Mutating a nanobody against ribonuclease VapC

The target is ribonuclease VapC from an Actinomycetes bacterium.

Target sequence: MIIYCDSSVLLKRVLDEAGAAEFRSQFQGFIDGGTALATSALGELEVSRVCRRHFGDEGLEDARAALEDIAIMAVSDAILRNAADIPHRHLRSADAIHVASAFTLRADLVLTEDRQMRTACEELGLPVG

Starting nanobody: QVQLQESGGGLVQPGGSLRLSCAASGLTFSEYFSSWYRQAPGKERELVATTSSSGSVTQYADSVKGRFTISRDNAKNTVSLQMNSLKPEDTAVYYCNLGGYVDGRLYFYWGQGTQVTVSS

Modelled complex:
């Protein structure tokens, strides 16, 4: 089983948000069960930028923690072209890159806390959690 | 040369059951996510159920959870939707959809649709 995580889900590993403790326990269950967890280089960038904004210069350590046990796939020219070709009228560029990456990986599930990303996955037939 | 052929629609009374089937040809079916959508007159098309390319994950619209079951058979290149406890609100055209990454590109294919009518 392969799960694609966007940055919103990965950030719940290191930010104190409502439901974070419950989420971290569930997420650890995936890791302990040997689930293949992945994101893209865009997801890594987004995590890193949020962690630096939130924690300052030491945010690098928080970003590393958020990305622990997560495979990071490249954002290739092919992914960018496929993201542009997704037949979804309202899909923003960052979300399109995440969706194209999930399809390229043949991820069984997308995990996201972003409502617009969830709606896009539903409209494109990607299972979303 | 890709073809999706839906079957199994029809008229049924409330509380009844139907099984929809979608047979795919002209592609490597196991590389695709398989989904059922529906569209009632005057409404937007909505996702009903989806299954990952391996079949390891299934997901349902809240309105059909517990009543509908999606299944896929990669050996027969089919995806099916078992619909139980049907309600008048389930009346719609049901569409098979495949989406996937093949040979460096994303492809999305739609069937022609099959009518399901639930009426007393």
């Amino acid at each position: 089983m392969i799960i694609y995580c966007d940055s919103s889900v990965l950030l719940k590993r290191v930010l104190d948000e409502a439901g974070a403790a419950e989420f971290r326990s569930q997420f650890q269950g995936f890791i302990d069960g040997g689930t293949a967890l992945a994101t893209s280089a865009l997801g890594e960038l987004e995590v890193s930028r949020v962690c630096r904004r939130h924690f300052g210069d030491e945010g690098l350590e928080d970003a590393r923690a958020a990305l622990e046990d997560i495979a990071i796939m490249a954002v290739s020219d092919a992914i960018l072209r496929n993201a542009a070709d997704i037949p979804h009228r309202h899909l923003r560029s960052a979300d399109a890159i995440h969706v194209a990456s999930a399809f390229t990986l043949r991820a069984d599930l997308v995990l996201t806390e972003d409502r617009q990303m969830r709606t896009a996955c539903e409209e494109l037939g990607l299972p979303v959690g | 040369q890709v073809q999706l052929q839906e079957s199994g629609g029809g008229l049924v009374q409330p509380g009844g059951s139907l099984r929809l089937s979608c047979a795919a040809s002209g592609l490597t079916f196991s590389e695709y996510f398989s989904s059922w959508y529906r569209q009632a007159p005057g409404k937007e098309r909505e996702l009903v159920a989806t299954t990952s390319s391996s079949g390891s994950v299934t997901q349902y619209a809240d309105s059909v959870k517990g009543r509908f079951t999606i299944s896929r058979d990669n050996a027969k290149n089919t995806v099916s939707l078992q619909m139980n406890s049907l309600k008048p609100e389930d009346t719609a055209v049901y569409y098979c959809n495949l989406g996937g990454y093949v040979d460096g590109r994303l492809y999305f294919y739609w069937g022609q649709g099959t009518q399901v009518t639930v009426s007393s």

All structures and binding changes here are computed predictions, not measurements.

The first design carries Y101H in the nanobody's CDR3 (numbering is sequential along each chain). Y101 rests against target T104 and makes a backbone hydrogen bond to target R106. The predicted effect is neutral, and the starting design is kept. Histidine retains the T104 contact but loses the hydrogen bond, which suggests that a smaller aromatic ring is adequate here.

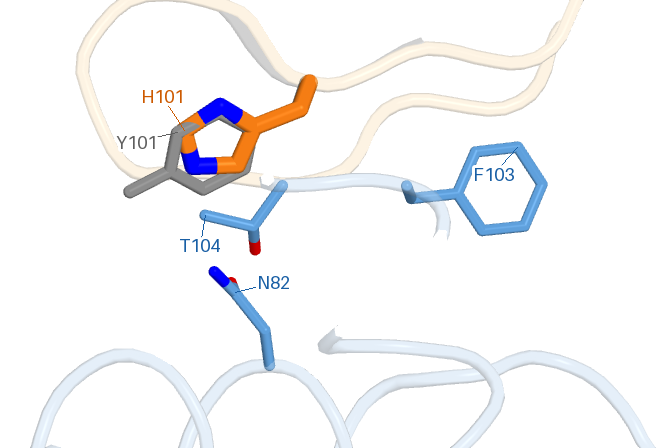
Y101H near target N82, F103 and T104, with the old side chain in gray, the new one in orange and target residues in blue. Throughout, dashed lines are the polar contacts of just the one model drawn; the text counts only contacts that most of the models share.

Next is V57R in CDR2, where the valine lies against target D108 and P127. This design ranks far worse than the start, and the model cannot place it reliably on the target. Although arginine could in principle pair with D108, its long, charged side chain may fit poorly where a compact one meets the proline ring.

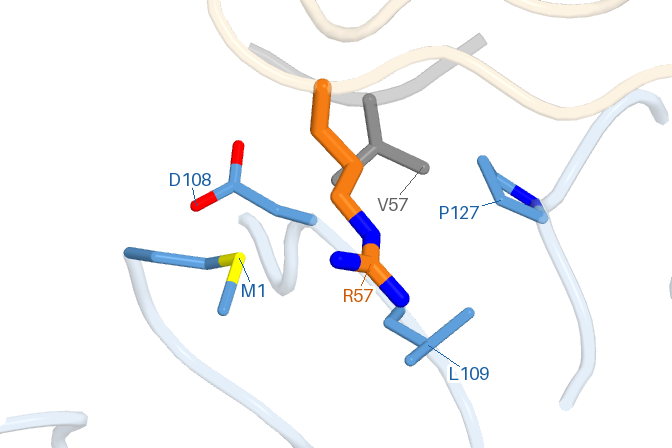
V57R with target M1, D108, L109 and P127.

L106S changes a CDR3 leucine that touches target N82, I86 and F103, while its backbone hydrogen-bonds to N82. The mutation is expected to hurt badly. No dependable bound structure emerges, plausibly because a small, polar serine cannot cover the hydrophobic surface of I86 and F103.

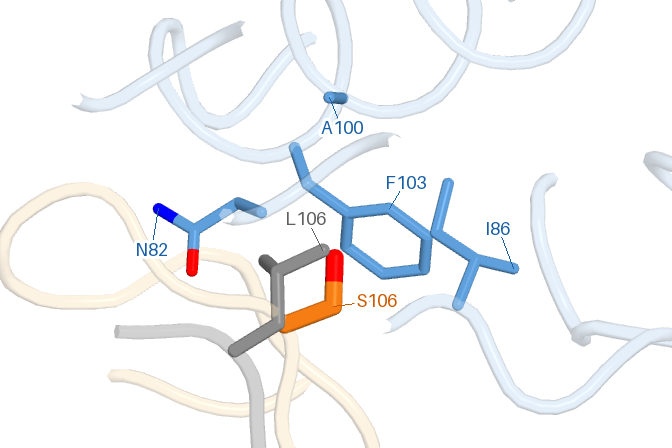
L106S laid onto the earlier design's pose, beside target N82, I86, A100 and F103.

Y101R returns to the tyrosine that contacts target T104 and R106. It is predicted to diminish binding sharply, and the nanobody's placement becomes uncertain. Since histidine is tolerated, the position may suit a ring better than a long, flexible cation, especially near the target's positively charged R106.

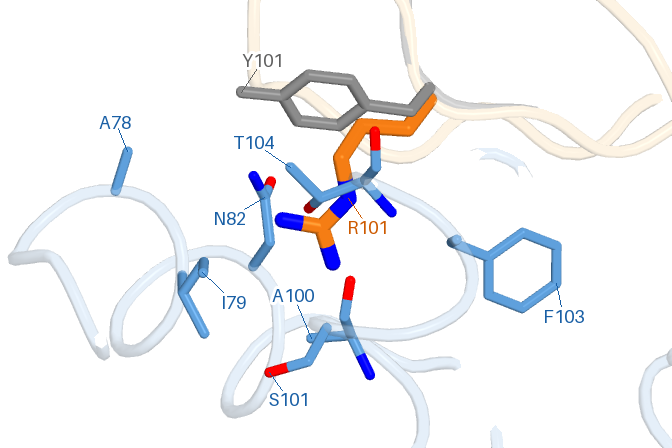
Y101R overlaid on the earlier design's pose, among target residues including N82, F103 and T104.

In CDR2, Q59L replaces a glutamine that lies along target P127 and V128 and hydrogen-bonds to the V128 backbone. The design ranks worse than the start. Leucine still touches both residues, but its side chain cannot make the hydrogen bond, and nanobody V57 loses contact with P127. Either loss could contribute.

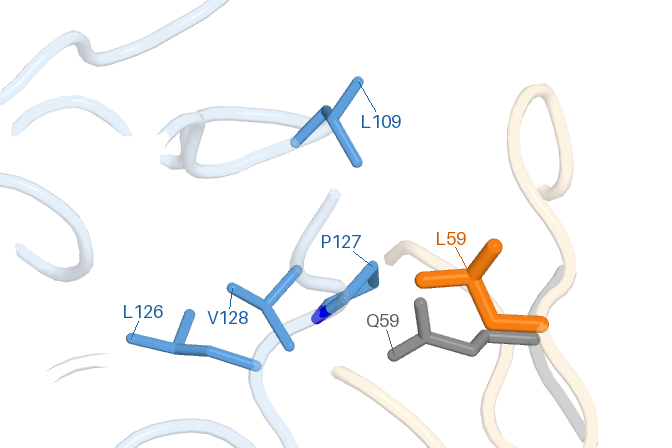
Q59L with target L109, L126, P127 and V128.

S35G removes a CDR1 side chain that only grazes target G125. The predicted effect is strongly negative, with no reliable complex to inspect. So faint a contact does not explain the result; glycine may instead loosen the nanobody's own strand beneath the binding surface.

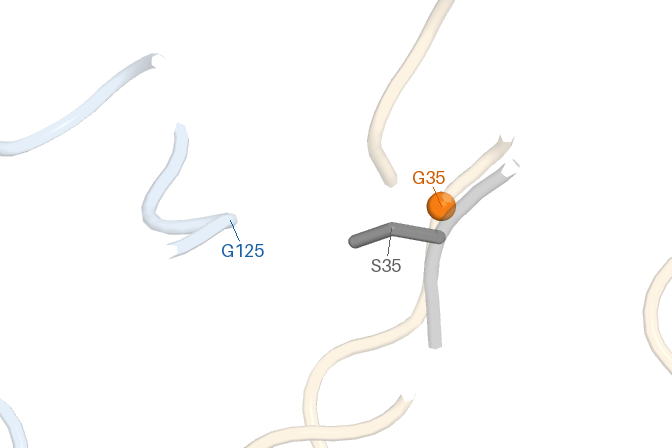
S35G beside target G125.

F33L, also in CDR1, alters a phenylalanine that sits against target F103, A107, L126 and P127. It is predicted to boost binding greatly, and this becomes the best design so far. Leucine keeps F103 and L126, gives up A107 and P127, and picks up target G125, while nanobody Y101 now reaches F103. A smaller hydrophobic side chain may let the neighboring loops settle more closely around this patch.

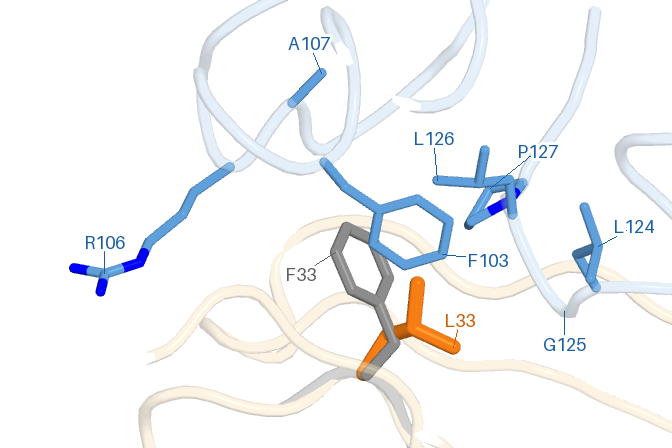
F33L among target residues including F103, A107, G125, L126 and P127.

With F33L carried forward, G100S adds a side chain to a CDR3 glycine that lightly brushes target F103. The design ranks far worse than F33L alone and yields no trustworthy binding arrangement. There may be no room for serine, or the loop may need a backbone shape that glycine adopts more easily.

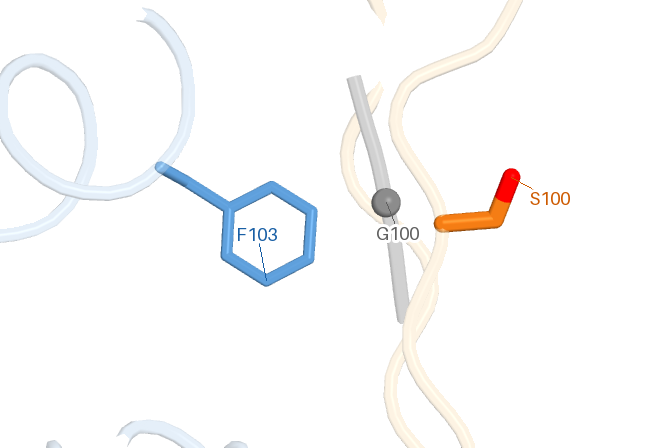
G100S beside target F103.

Q59L is now tried on the F33L background, where the glutamine still touches target P127 and V128 and bonds to the V128 backbone. The ranking is essentially unchanged, so Q59 stays. Leucine again keeps the packing without the hydrogen bond. Nanobody V57 gains contact with target L109, while nanobody E31 and T50 lose packing against target R106 and G125, respectively. The cost of Q59L seems to depend on how the surrounding contacts adjust.

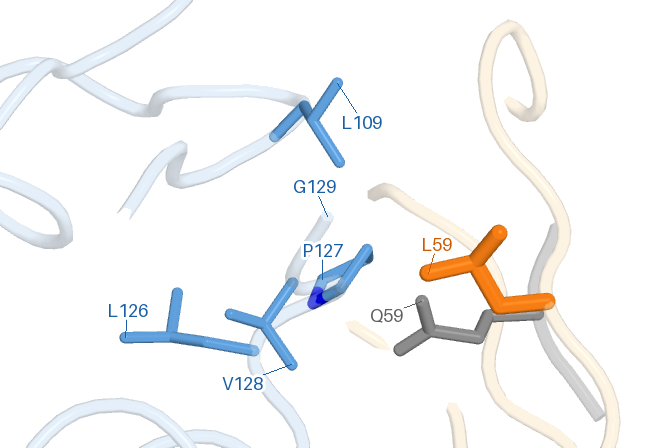
Q59L with target L109 and the stretch from L126 to G129.

T50H changes a CDR2 threonine that nestles against target G125 and P127 and hydrogen-bonds to the G125 backbone. This is expected to hurt severely. The model finds no convincing complex, perhaps because a bulky imidazole cannot reproduce the short reach of the threonine hydroxyl so close to the target's main chain.

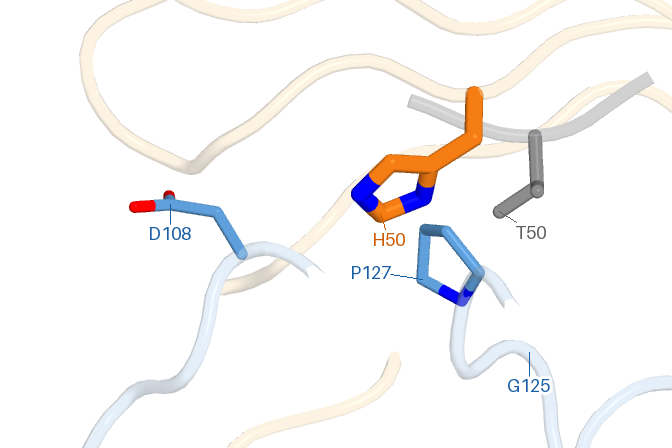
T50H with target D108, G125 and P127.

L106G removes the leucine side chain, which in the best design so far meets target N82, I86, A100 and F103. The predicted effect is large and negative, and the bound position is unresolved. As with serine, lost hydrophobic bulk is a likely cause, and glycine may also make CDR3 more flexible.

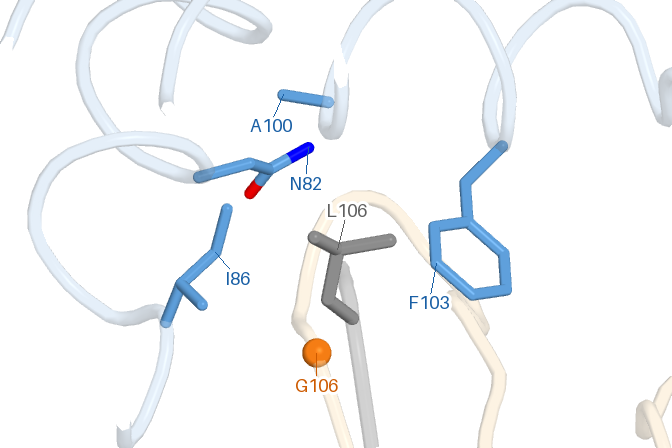
L106G with target N82, I86, A100 and F103.

Further along CDR3, F108M replaces a ring that contacts target P87, F103 and L124. The design ranks far below the best so far, and its contacts cannot be read with confidence. Methionine is also hydrophobic, so the flat, rigid shape of phenylalanine probably matters on this surface.

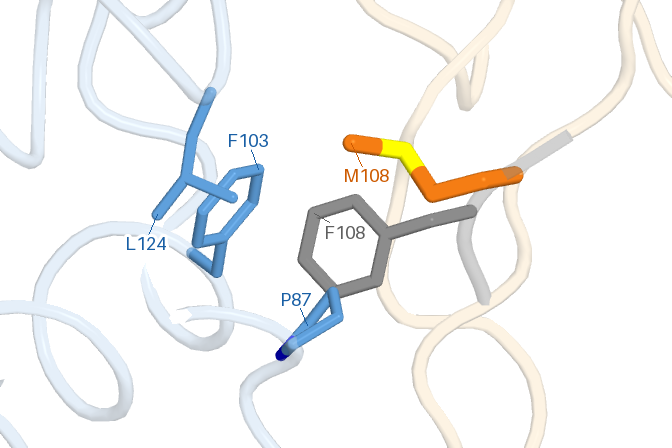
F108M with target P87, F103 and L124.

Q59W puts tryptophan in place of the glutamine beside target P127 and V128. The mutation is predicted to diminish binding. Position 59 keeps both contacts and a hydrogen bond to the V128 backbone, and adds target E122. Nanobody L33 and L47 also gain contacts, with target P127 and G125 respectively. However, nanobody S52, S54 and S56 all lose their hydrogen bonds to target D108. The large ring may shift CDR2, sacrificing polar interactions worth more than the added packing.

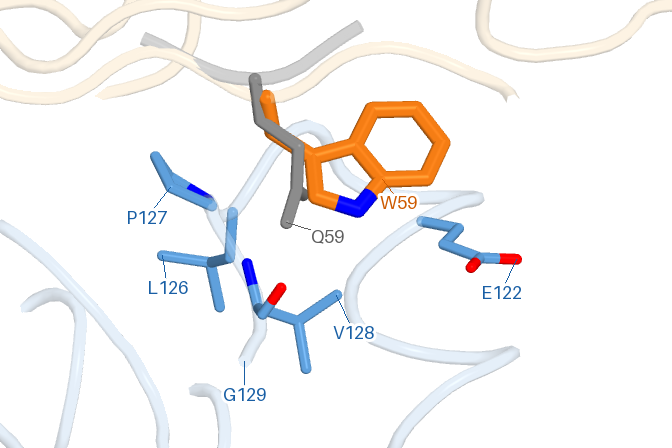
Q59W with target E122 and the stretch from L126 to G129.

E31F changes a CDR1 glutamate that rests against target R106 and forms a salt bridge with it. The predicted effect is positive, and E31F joins F33L in the best design so far. Phenylalanine stays against R106 without the salt bridge, and nanobody F108 loses contact with target L124. An aromatic face can lie favorably along arginine, which may be worth more here than a charge pair competing with water.

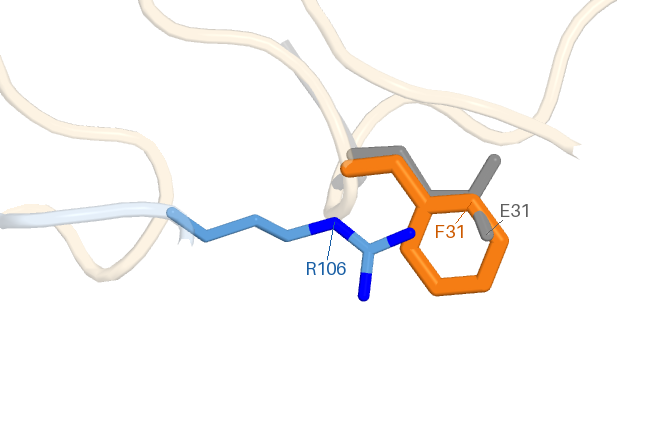
E31F beside target R106.

On this double mutant, L106I swaps the leucine touching target N82, I86, A100 and F103 for its isomer. The change is expected to help and is kept. Isoleucine loses I86 but retains the other contacts and the backbone hydrogen bond to N82, while nanobody F108 regains target L124. Together with the serine and glycine results, this suggests that the position needs hydrophobic bulk, and that branching nearer the backbone may seat the loop better.

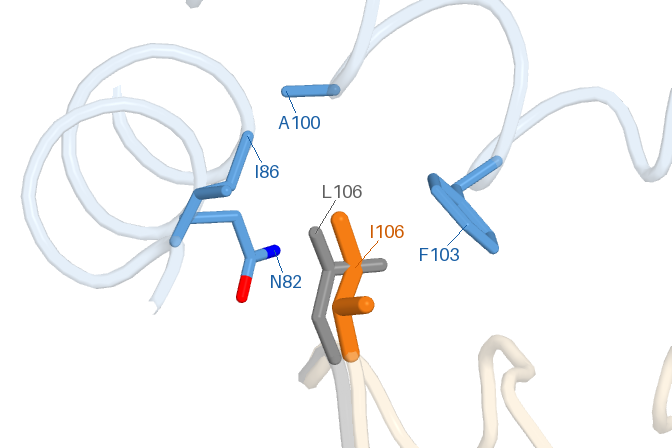
L106I with target N82, I86, A100 and F103.

V57S changes the CDR2 valine, which now contacts target D108, L109 and P127. The design ranks far worse than the triple mutant, and no bound arrangement is predicted with confidence. Serine and arginine differ greatly in size, but both are polar, so the likely need is a nonpolar side chain against L109 and P127.

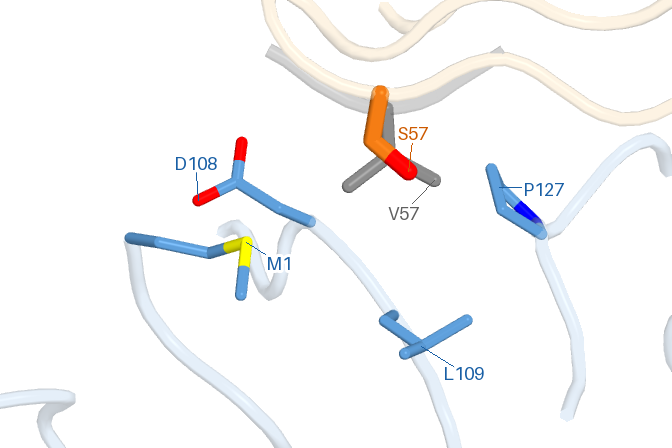
V57S laid onto the earlier design's pose, with target M1, D108, L109 and P127.

The best design overall carries E31F, F33L and L106I. It ranks far better than the start, and its interface is predicted with confidence.

Final nanobody: QVQLQESGGGLVQPGGSLRLSCAASGLTFSFYLSSWYRQAPGKERELVATTSSSGSVTQYADSVKGRFTISRDNAKNTVSLQMNSLKPEDTAVYYCNLGGYVDGRIYFYWGQGTQVTVSS

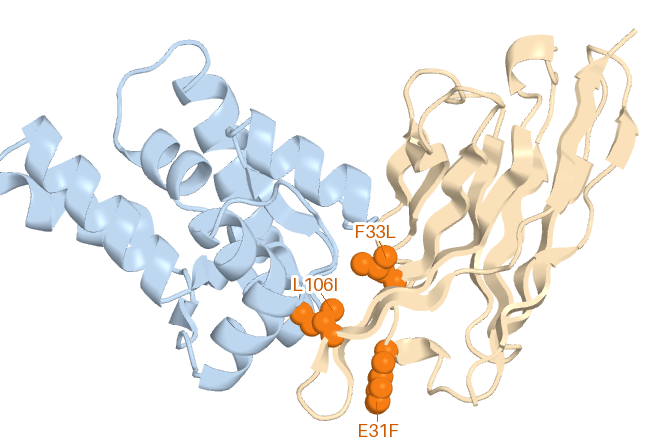
The final complex, with the target in pale blue, the nanobody in pale orange and the side chains changed by E31F, F33L and L106I as orange spheres.

Against this target, the predictions favor a binder that surrounds target F103 with well-fitted hydrophobic side chains. On the nanobody, that means leucine over phenylalanine at 33, isoleucine over leucine at 106, phenylalanine at 108, and a ring such as tyrosine or histidine at 101. Beside target R106, phenylalanine at nanobody position 31 is preferred to a salt-bridging glutamate, and valine at 57 suits target L109 and P127.

Hydrogen bonds frame this packing in the modelled complex. Nanobody S52, S54 and S56 converge on target D108, and the backbone of nanobody G104 and I106 engages target N82. Nanobody Y37, T50 and Q59 bond to the target's main chain between E123 and V128, although the Q59 bond appears dispensable once F33L is present.

The predictions disfavor arginine at nanobody positions 57 and 101, serine at 57 and 106, glycine at 106, and methionine at 108. They also disfavor bulky rings at 50 and 59, even where, as at 59, the ring adds contacts. Finally, they favor keeping nanobody S35 and G100, which make little contact with the target but may maintain the shape of the binding surface.